The starting design was a 123-residue nanobody directed at the protein component of ribonuclease P from Staphylococcus aureus. Every structure and binding effect described here came from computational prediction, not a laboratory test.

Target sequence: MLLEKAYRIKKNADFQRIYKKGHSVANRQFVVYTCNNKEIDHFRLGISVSKKLGNAVLRNKIKRAIRENFKVHKSHILAKDIIVIARQPAKDMTTLQIQNSLEHVLKIAKVFNKKSK

Starting nanobody: EVQLLESGGGEVQPGGSLRLSCAASGFTLELYINSWYRQAPGKQREWVSTIYNPRITEYAESVKGRFTISRDNAKNTLYLQMSSLRAEDTAVYYCAKHDFNVGGDDDDDDDYWGQGTLVTVKP

Modelled complex:
């Protein structure tokens, strides 16, 4: 099941605004930028996986894992603009390792509702 | 109109230091992910380092502790400070501009490479 299009950041200007003005945290495998947005009532997700990280199969595996994580937690994620950037070490991970790393970095980024845990 | 110009390469003794520069024009480095890559003769281009912002940087295992990536936003210039240089660091070094995905799930391309600057570590 795919994350709905309303939950996706699609415009380059939005990526650049969040990247420049947002708060950033990282673990070994991911960088997360977050930015408040008063015009939304649910999160919006942008994903960046560099072509240099691997072939299309690998990149799509990582993107799908990120989307599935956000889909599973859809009602538990704060209404923010969120960009997830895959770092080089993500290329060597299994799907389970990706999910565990995402849970870790998203907790550091404080994007989860406390009441929804 | 987008240009990346690397400089600062040259010949150096083992254990020496060099500072590479990448001057960007036609765009603002701070709005993109910036990286260094290198290519030794007869080898594939390999990733060296990435800067996301001044607090979050990333290095290939082979250069950790010896290389430092930085950026001067006022000069729109990316740097790579290299120290404790070894023969295996001999390569053409390239800076790269990485765009964010603008059209959805399928747009993954790096847009631009510089011309490169040659670093030779003498035996």

Numbering runs sequentially along each chain rather than following an antibody scheme. The nanobody's first binding loop, CDR1, lay against the target helix bearing Gln16, Tyr19 and Lys20. CDR2 covered neighboring strands and reached target Arg87. In CDR3, Phe100 rested on target Phe15, Tyr19 and Ser48, while Asp108 paired with the target's Arg59 and Lys63. Each round modified the best design so far, called the parent.

## Round 1: positions 57, 58 and 100

The predicted interface for T57S+E58Q+F100V was likely worse than the parent's. The small Val100 kept target Phe15 but lost Tyr19 and Ser48. Gln58 replaced a salt bridge to target Arg87 with a hydrogen bond, while Ser57 preserved its backbone bond to that arginine. Lost packing and lost charge pairing are both plausible causes.

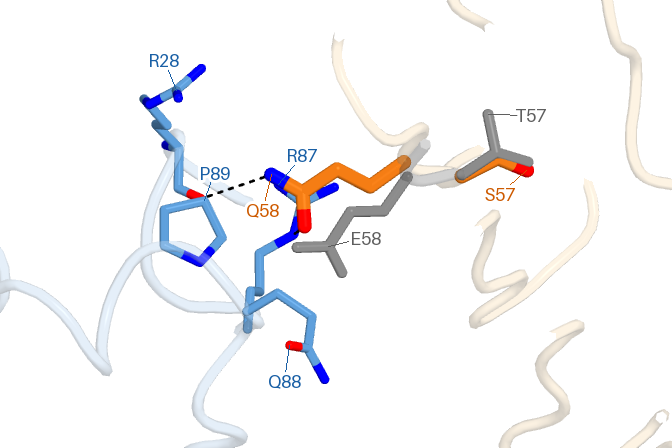
E58Q and T57S near target Arg28, Arg87, Gln88 and Pro89, with old side chains gray, new ones orange and target residues blue. These views use one predicted model apiece and draw its polar contacts as dashes; the discussion ignores those that don't recur across predictions.

## Round 2: positions 55, 100 and 105

By the model's reckoning, R55T+F100R+D105G was a weaker binder than the parent. Thr55 gave up a hydrogen bond to target Ser24, and Gly105 exchanged a salt bridge with target Arg8 for a backbone bond to Lys10. Arg100 hydrogen-bonded to target Tyr19 instead of packing against it, perhaps a poor trade on an aromatic patch.

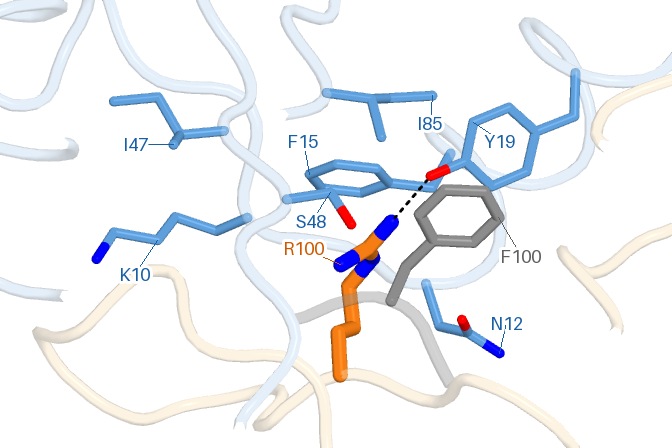
F100R beside target Phe15, Tyr19 and Ser48.

## Round 3: positions 32, 100 and 102

Here Y32N+F100Y+V102E lowered predicted binding. Tyr100 and Glu102 formed backbone bonds with target Ser48 and Ile47, and Glu102 paired with target Arg59 and Lys63. However, the nanobody shifted, Asn32 lacked the tyrosine's bond to target Gln16, and CDR2 lost several hydrogen bonds. The attractive new contacts apparently could not offset the disruption.

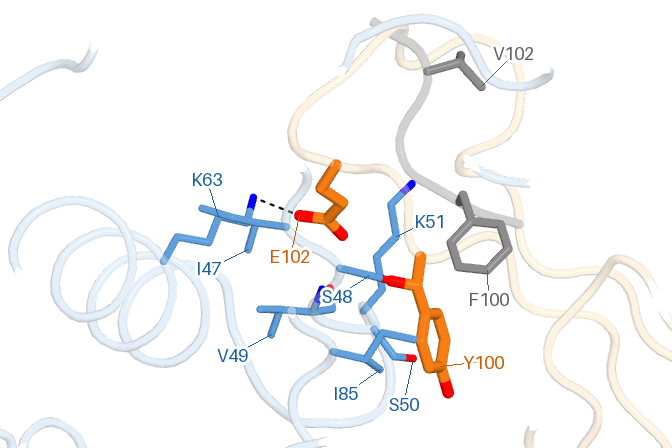
F100Y and V102E with target Ile47, Ser48, Ser50, Lys63 and Ile85.

## Round 4: position 101

With N101W, the modelled interface was likely equal to the parent's. Asn101 had only grazed the target, whereas tryptophan lay against its Lys10, Lys11, Asn12 and Phe15. Binder Tyr52 lost a backbone bond to target Tyr33, and the extra packing brought no net benefit.

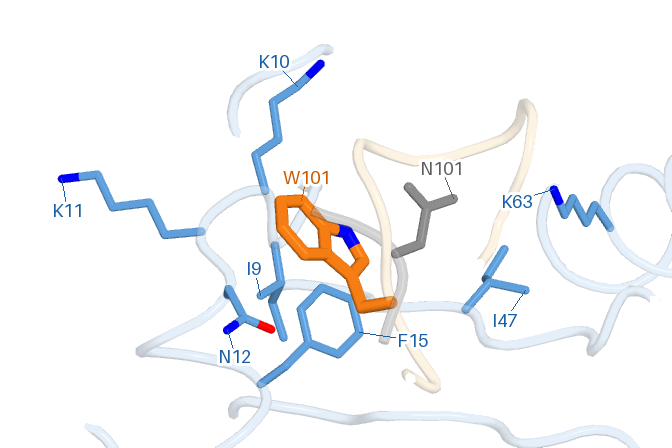
N101W alongside target Lys10, Lys11, Asn12 and Phe15.

## Round 5: position 98

The model judged H98N about as good a binder as the parent, still the starting design. Histidine and asparagine both merely brushed target Ser50 and Lys52, so there was probably little to lose in the swap.

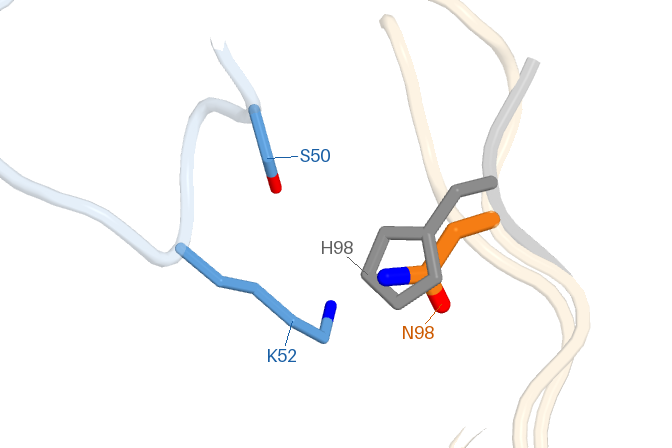
H98N near target Ser50 and Lys52.

## Round 6: position 100

F100W raised predicted binding and became the new parent. Tryptophan kept the contacts with target Phe15, Tyr19 and Ser48 and extended to Ile85, suggesting that its larger ring system filled this patch better. CDR2 also adjusted, with Asn53 taking over from Tyr52 in hydrogen-bonding to target Tyr19.

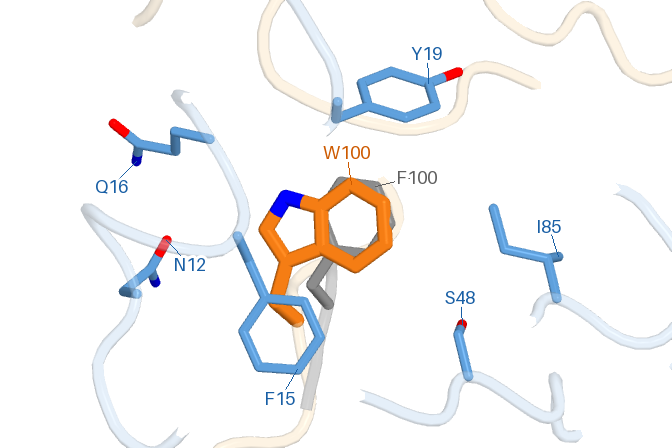
F100W among target Phe15, Tyr19, Ser48 and Ile85.

## Round 7: position 107

The computed interface for D107K was likely on a par with the parent's. Asp107 had made only glancing contact with target Lys51 and Lys63, and lysine just skimmed Lys51. That loose engagement may explain why a charge reversal was tolerated beside a positive surface.

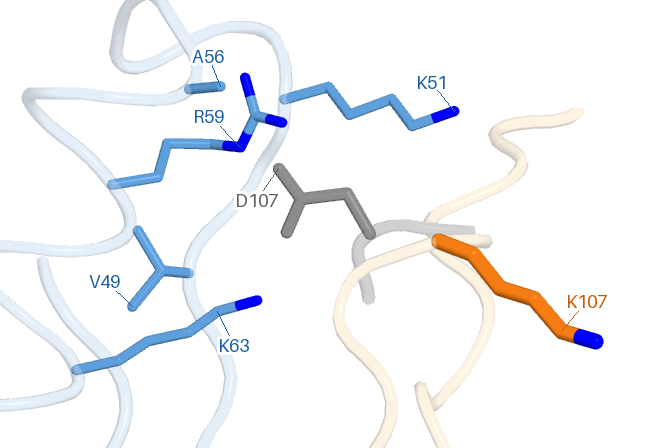
D107K near target Lys51, Arg59 and Lys63.

## Round 8: position 53

N53D was expected to bind more weakly than the parent. Asn53 had packed against target Tyr19 and Tyr33 and bonded to the Tyr19 backbone. Aspartate, whose side chain cannot donate a hydrogen bond, bonded to target Ser24 and Tyr33 instead. Binder Trp100 also lost target Ile85, so the cost may have spread between loops.

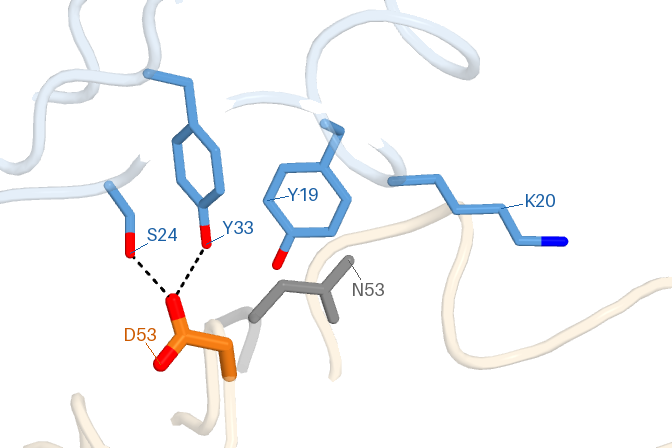
N53D with target Tyr19, Ser24 and Tyr33.

## Round 9: position 32

Y32N reduced modelled binding. Tyr32 had both packed against target Gln16 and hydrogen-bonded to it, but the shorter asparagine hardly reached. Farther away, binder Glu58 lost its salt bridge to target Arg87, hinting that the tyrosine helped seat the whole nanobody.

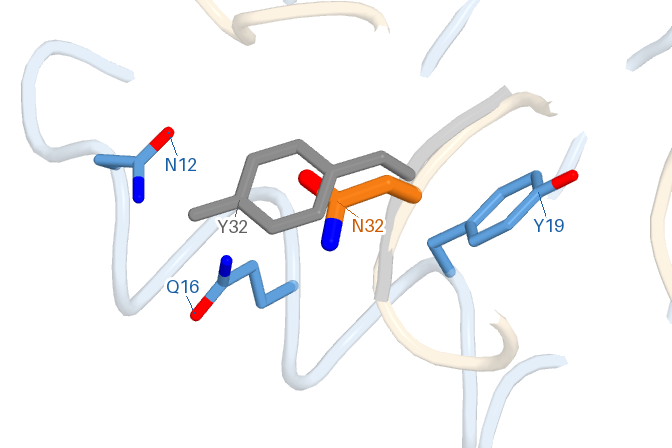
Y32N beside target Asn12, Gln16 and Tyr19.

## Round 10: position 111

The predicted interface for D111E was likely a little better than the parent's, and the substitution was kept. Asp111 had no consistent contact, while the longer glutamate just reached target Ser50, Lys51 and Lys52. Bringing negative charge nearer those lysines may account for the small gain.

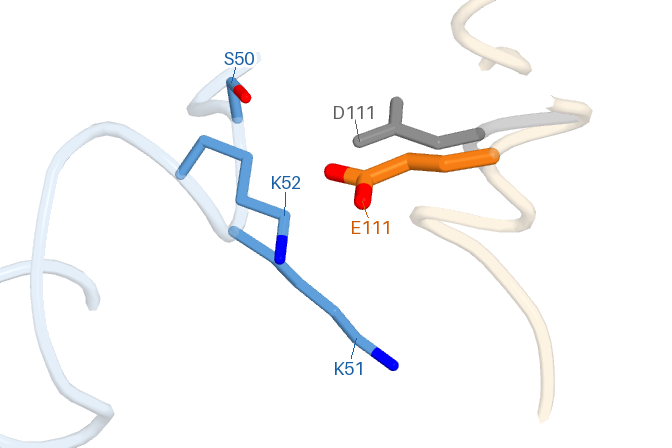
D111E near target Ser50, Lys51 and Lys52.

## Round 11: positions 33, 98 and 102

By the model's estimate, I33P+H98R+V102T was a slightly stronger binder, and it became the parent. Arg98 hydrogen-bonded to target Ser48 and packed against Ser50, which histidine had only brushed. The other substitutions trimmed contacts: Pro33 kept target Tyr19 but not Ile85, and Thr102 retained target Asn12 from valine's broader footprint. No single substitution can take the credit.

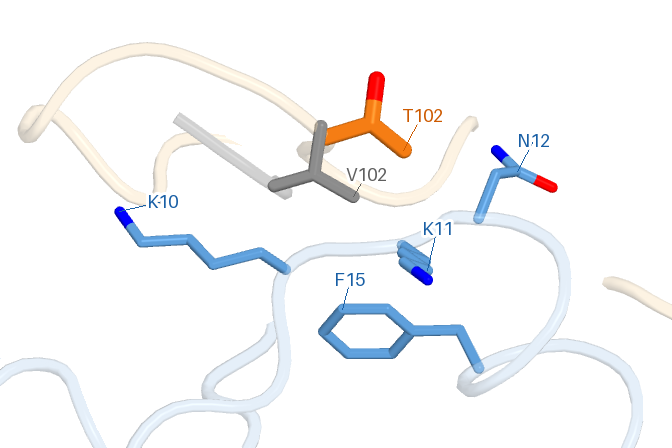
V102T with target Lys10, Lys11, Asn12 and Phe15.

## Round 12: positions 31, 98 and 101

Here L31G+R98Q+N101D kept predicted binding steady, and the parent stayed. Gly31 surrendered leucine's packing against target Gln16 and Lys20, while Asp101 gained a salt bridge to target Lys63, possibly balancing the loss. Gln98 reproduced arginine's contacts with target Ser48 and Ser50, so those did not require a positive charge.

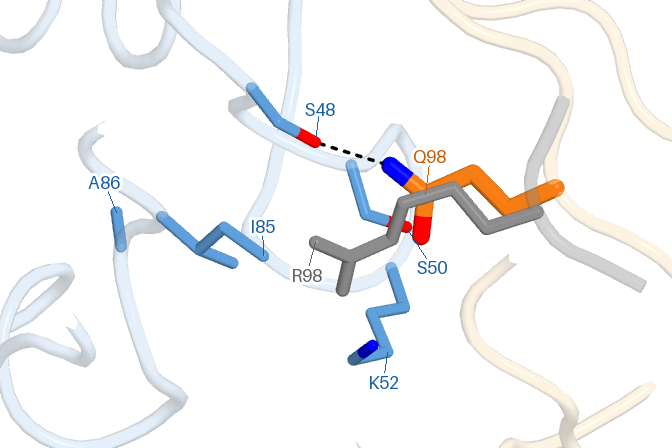
R98Q near target Ser48, Ser50 and Lys52.

## Round 13: position 101

For N101D alone, the computed interface was likely slightly worse than the parent's. This time aspartate formed no salt bridge with target Lys63 and, like asparagine, only skirted the surface. The small decline may reflect losses elsewhere, including binder Glu30's salt bridge to target Lys20 and binder Tyr32's packing against target Gln16.

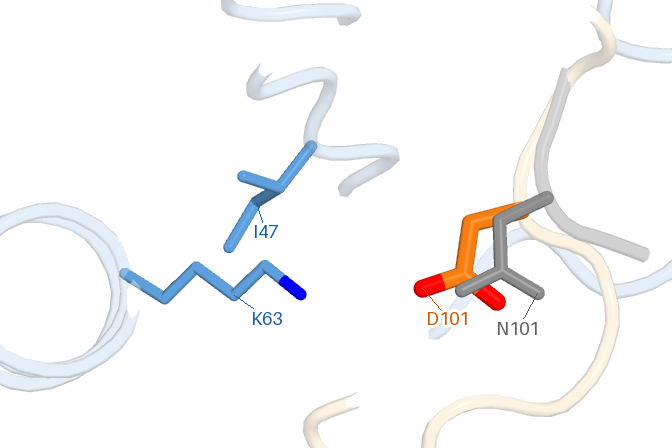
N101D near target Ile47 and Lys63.

## Round 14: positions 32, 58 and 107

The model rated Y32K+E58Q+D107W a weaker binder than the parent. Lys32 lost the tyrosine's hydrogen bonds to target Asn12 and Gln16, and Gln58 again gave up the salt bridge to target Arg87. Asp107 had by now paired with target Arg67, and tryptophan traded that for packing against target Arg8, Leu45, Gly46, Ile47 and Lys63. The broader contact seemingly did not repay the polar losses.

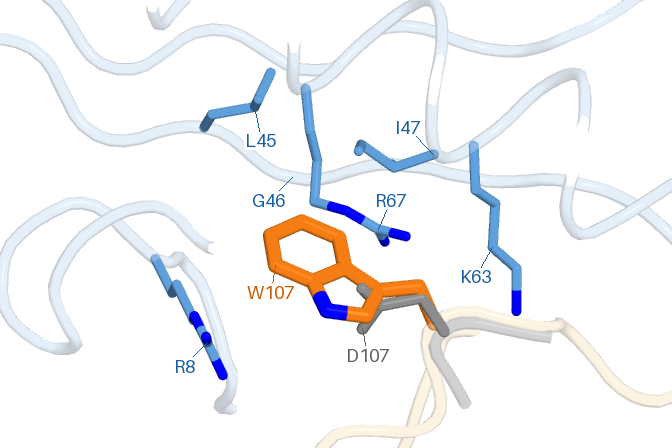
D107W among target Arg8, Leu45, Ile47, Lys63 and Arg67.

## Round 15: position 100

The reversion W100F left modelled binding about level, so tryptophan stayed. Phenylalanine held target Phe15, Tyr19 and Ser48 but not Asn12 or Ile85, while binder Tyr52 regained a backbone bond to target Tyr33. Tryptophan's earlier advantage apparently depended on the surrounding sequence.

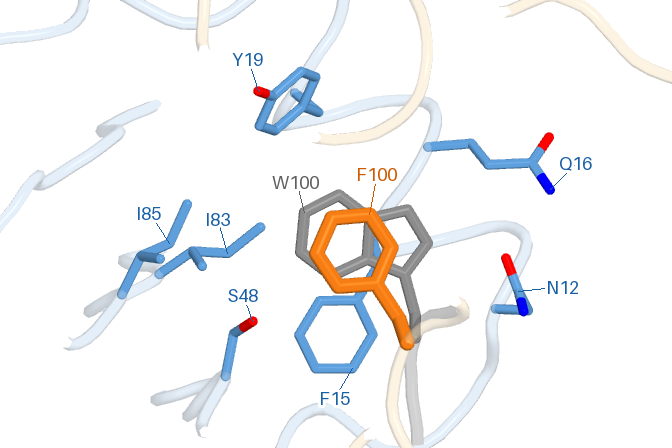
W100F with target Asn12, Phe15, Tyr19, Ser48 and Ile85.

## Round 16: position 110

The predicted interface for D110E likely matched the parent's, and the substitution was not kept. Glutamate packed less against target Lys51 but preserved the salt bridge, suggesting that either acid could serve here.

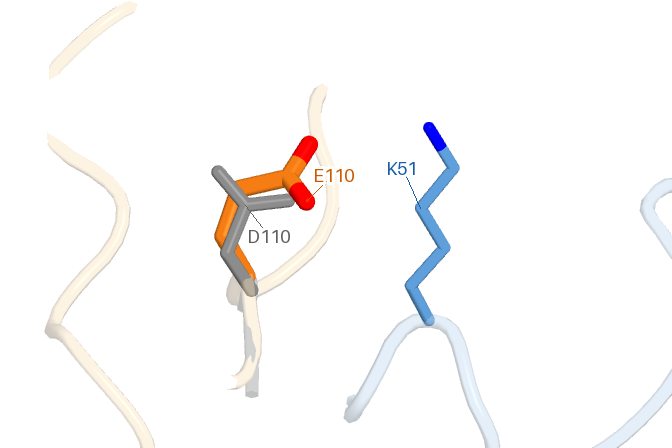
D110E beside target Lys51.

## The resulting design

The best design carried I33P+H98R+F100W+V102T+D111E. It was predicted to bind far better than the starting nanobody, with a confidently modelled interface.

Final nanobody: EVQLLESGGGEVQPGGSLRLSCAASGFTLELYPNSWYRQAPGKQREWVSTIYNPRITEYAESVKGRFTISRDNAKNTLYLQMSSLRAEDTAVYYCAKRDWNTGGDDDDDDEYWGQGTLVTVKP

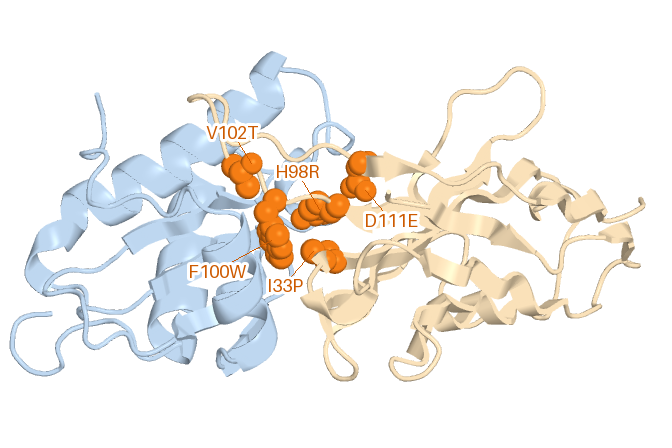
The whole final complex, with the target pale blue, the binder pale orange and side chains that differ from the start as orange spheres.

## What this target wants

The predictions favored a large aromatic residue at binder position 100, covering target Phe15 and Tyr19. Tryptophan helped when introduced, although phenylalanine did about as well later. They also favored Tyr32 against target Gln16 and a neutral Asn53 near target Tyr33, since single substitutions at each weakened predicted binding. The case for Glu58 opposite target Arg87 was less direct, because it was only replaced alongside other residues.

Along the target's basic stretch of Lys51, Lys52, Arg59, Lys63 and Arg67, the best design placed an acidic CDR3 segment. Its Asp107, Asp108 and Asp110 formed salt bridges, Asp109 paired backbone to backbone with target Val49 and Lys51, and glutamate was slightly preferred at 111. At binder position 98, a long polar side chain, arginine or glutamine, reached target Ser48.

The predictions argued against shrinking binder Tyr32 to asparagine, putting aspartate at 53 or, more mildly, adding it alone at 101. Valine, arginine and even tyrosine at 100 appeared only in losing combinations. Added bulk at 101 or 107 made new contacts without a predicted gain, so the modelled results favored preserving the aromatic packing and its polar neighbors over simply touching more of the target.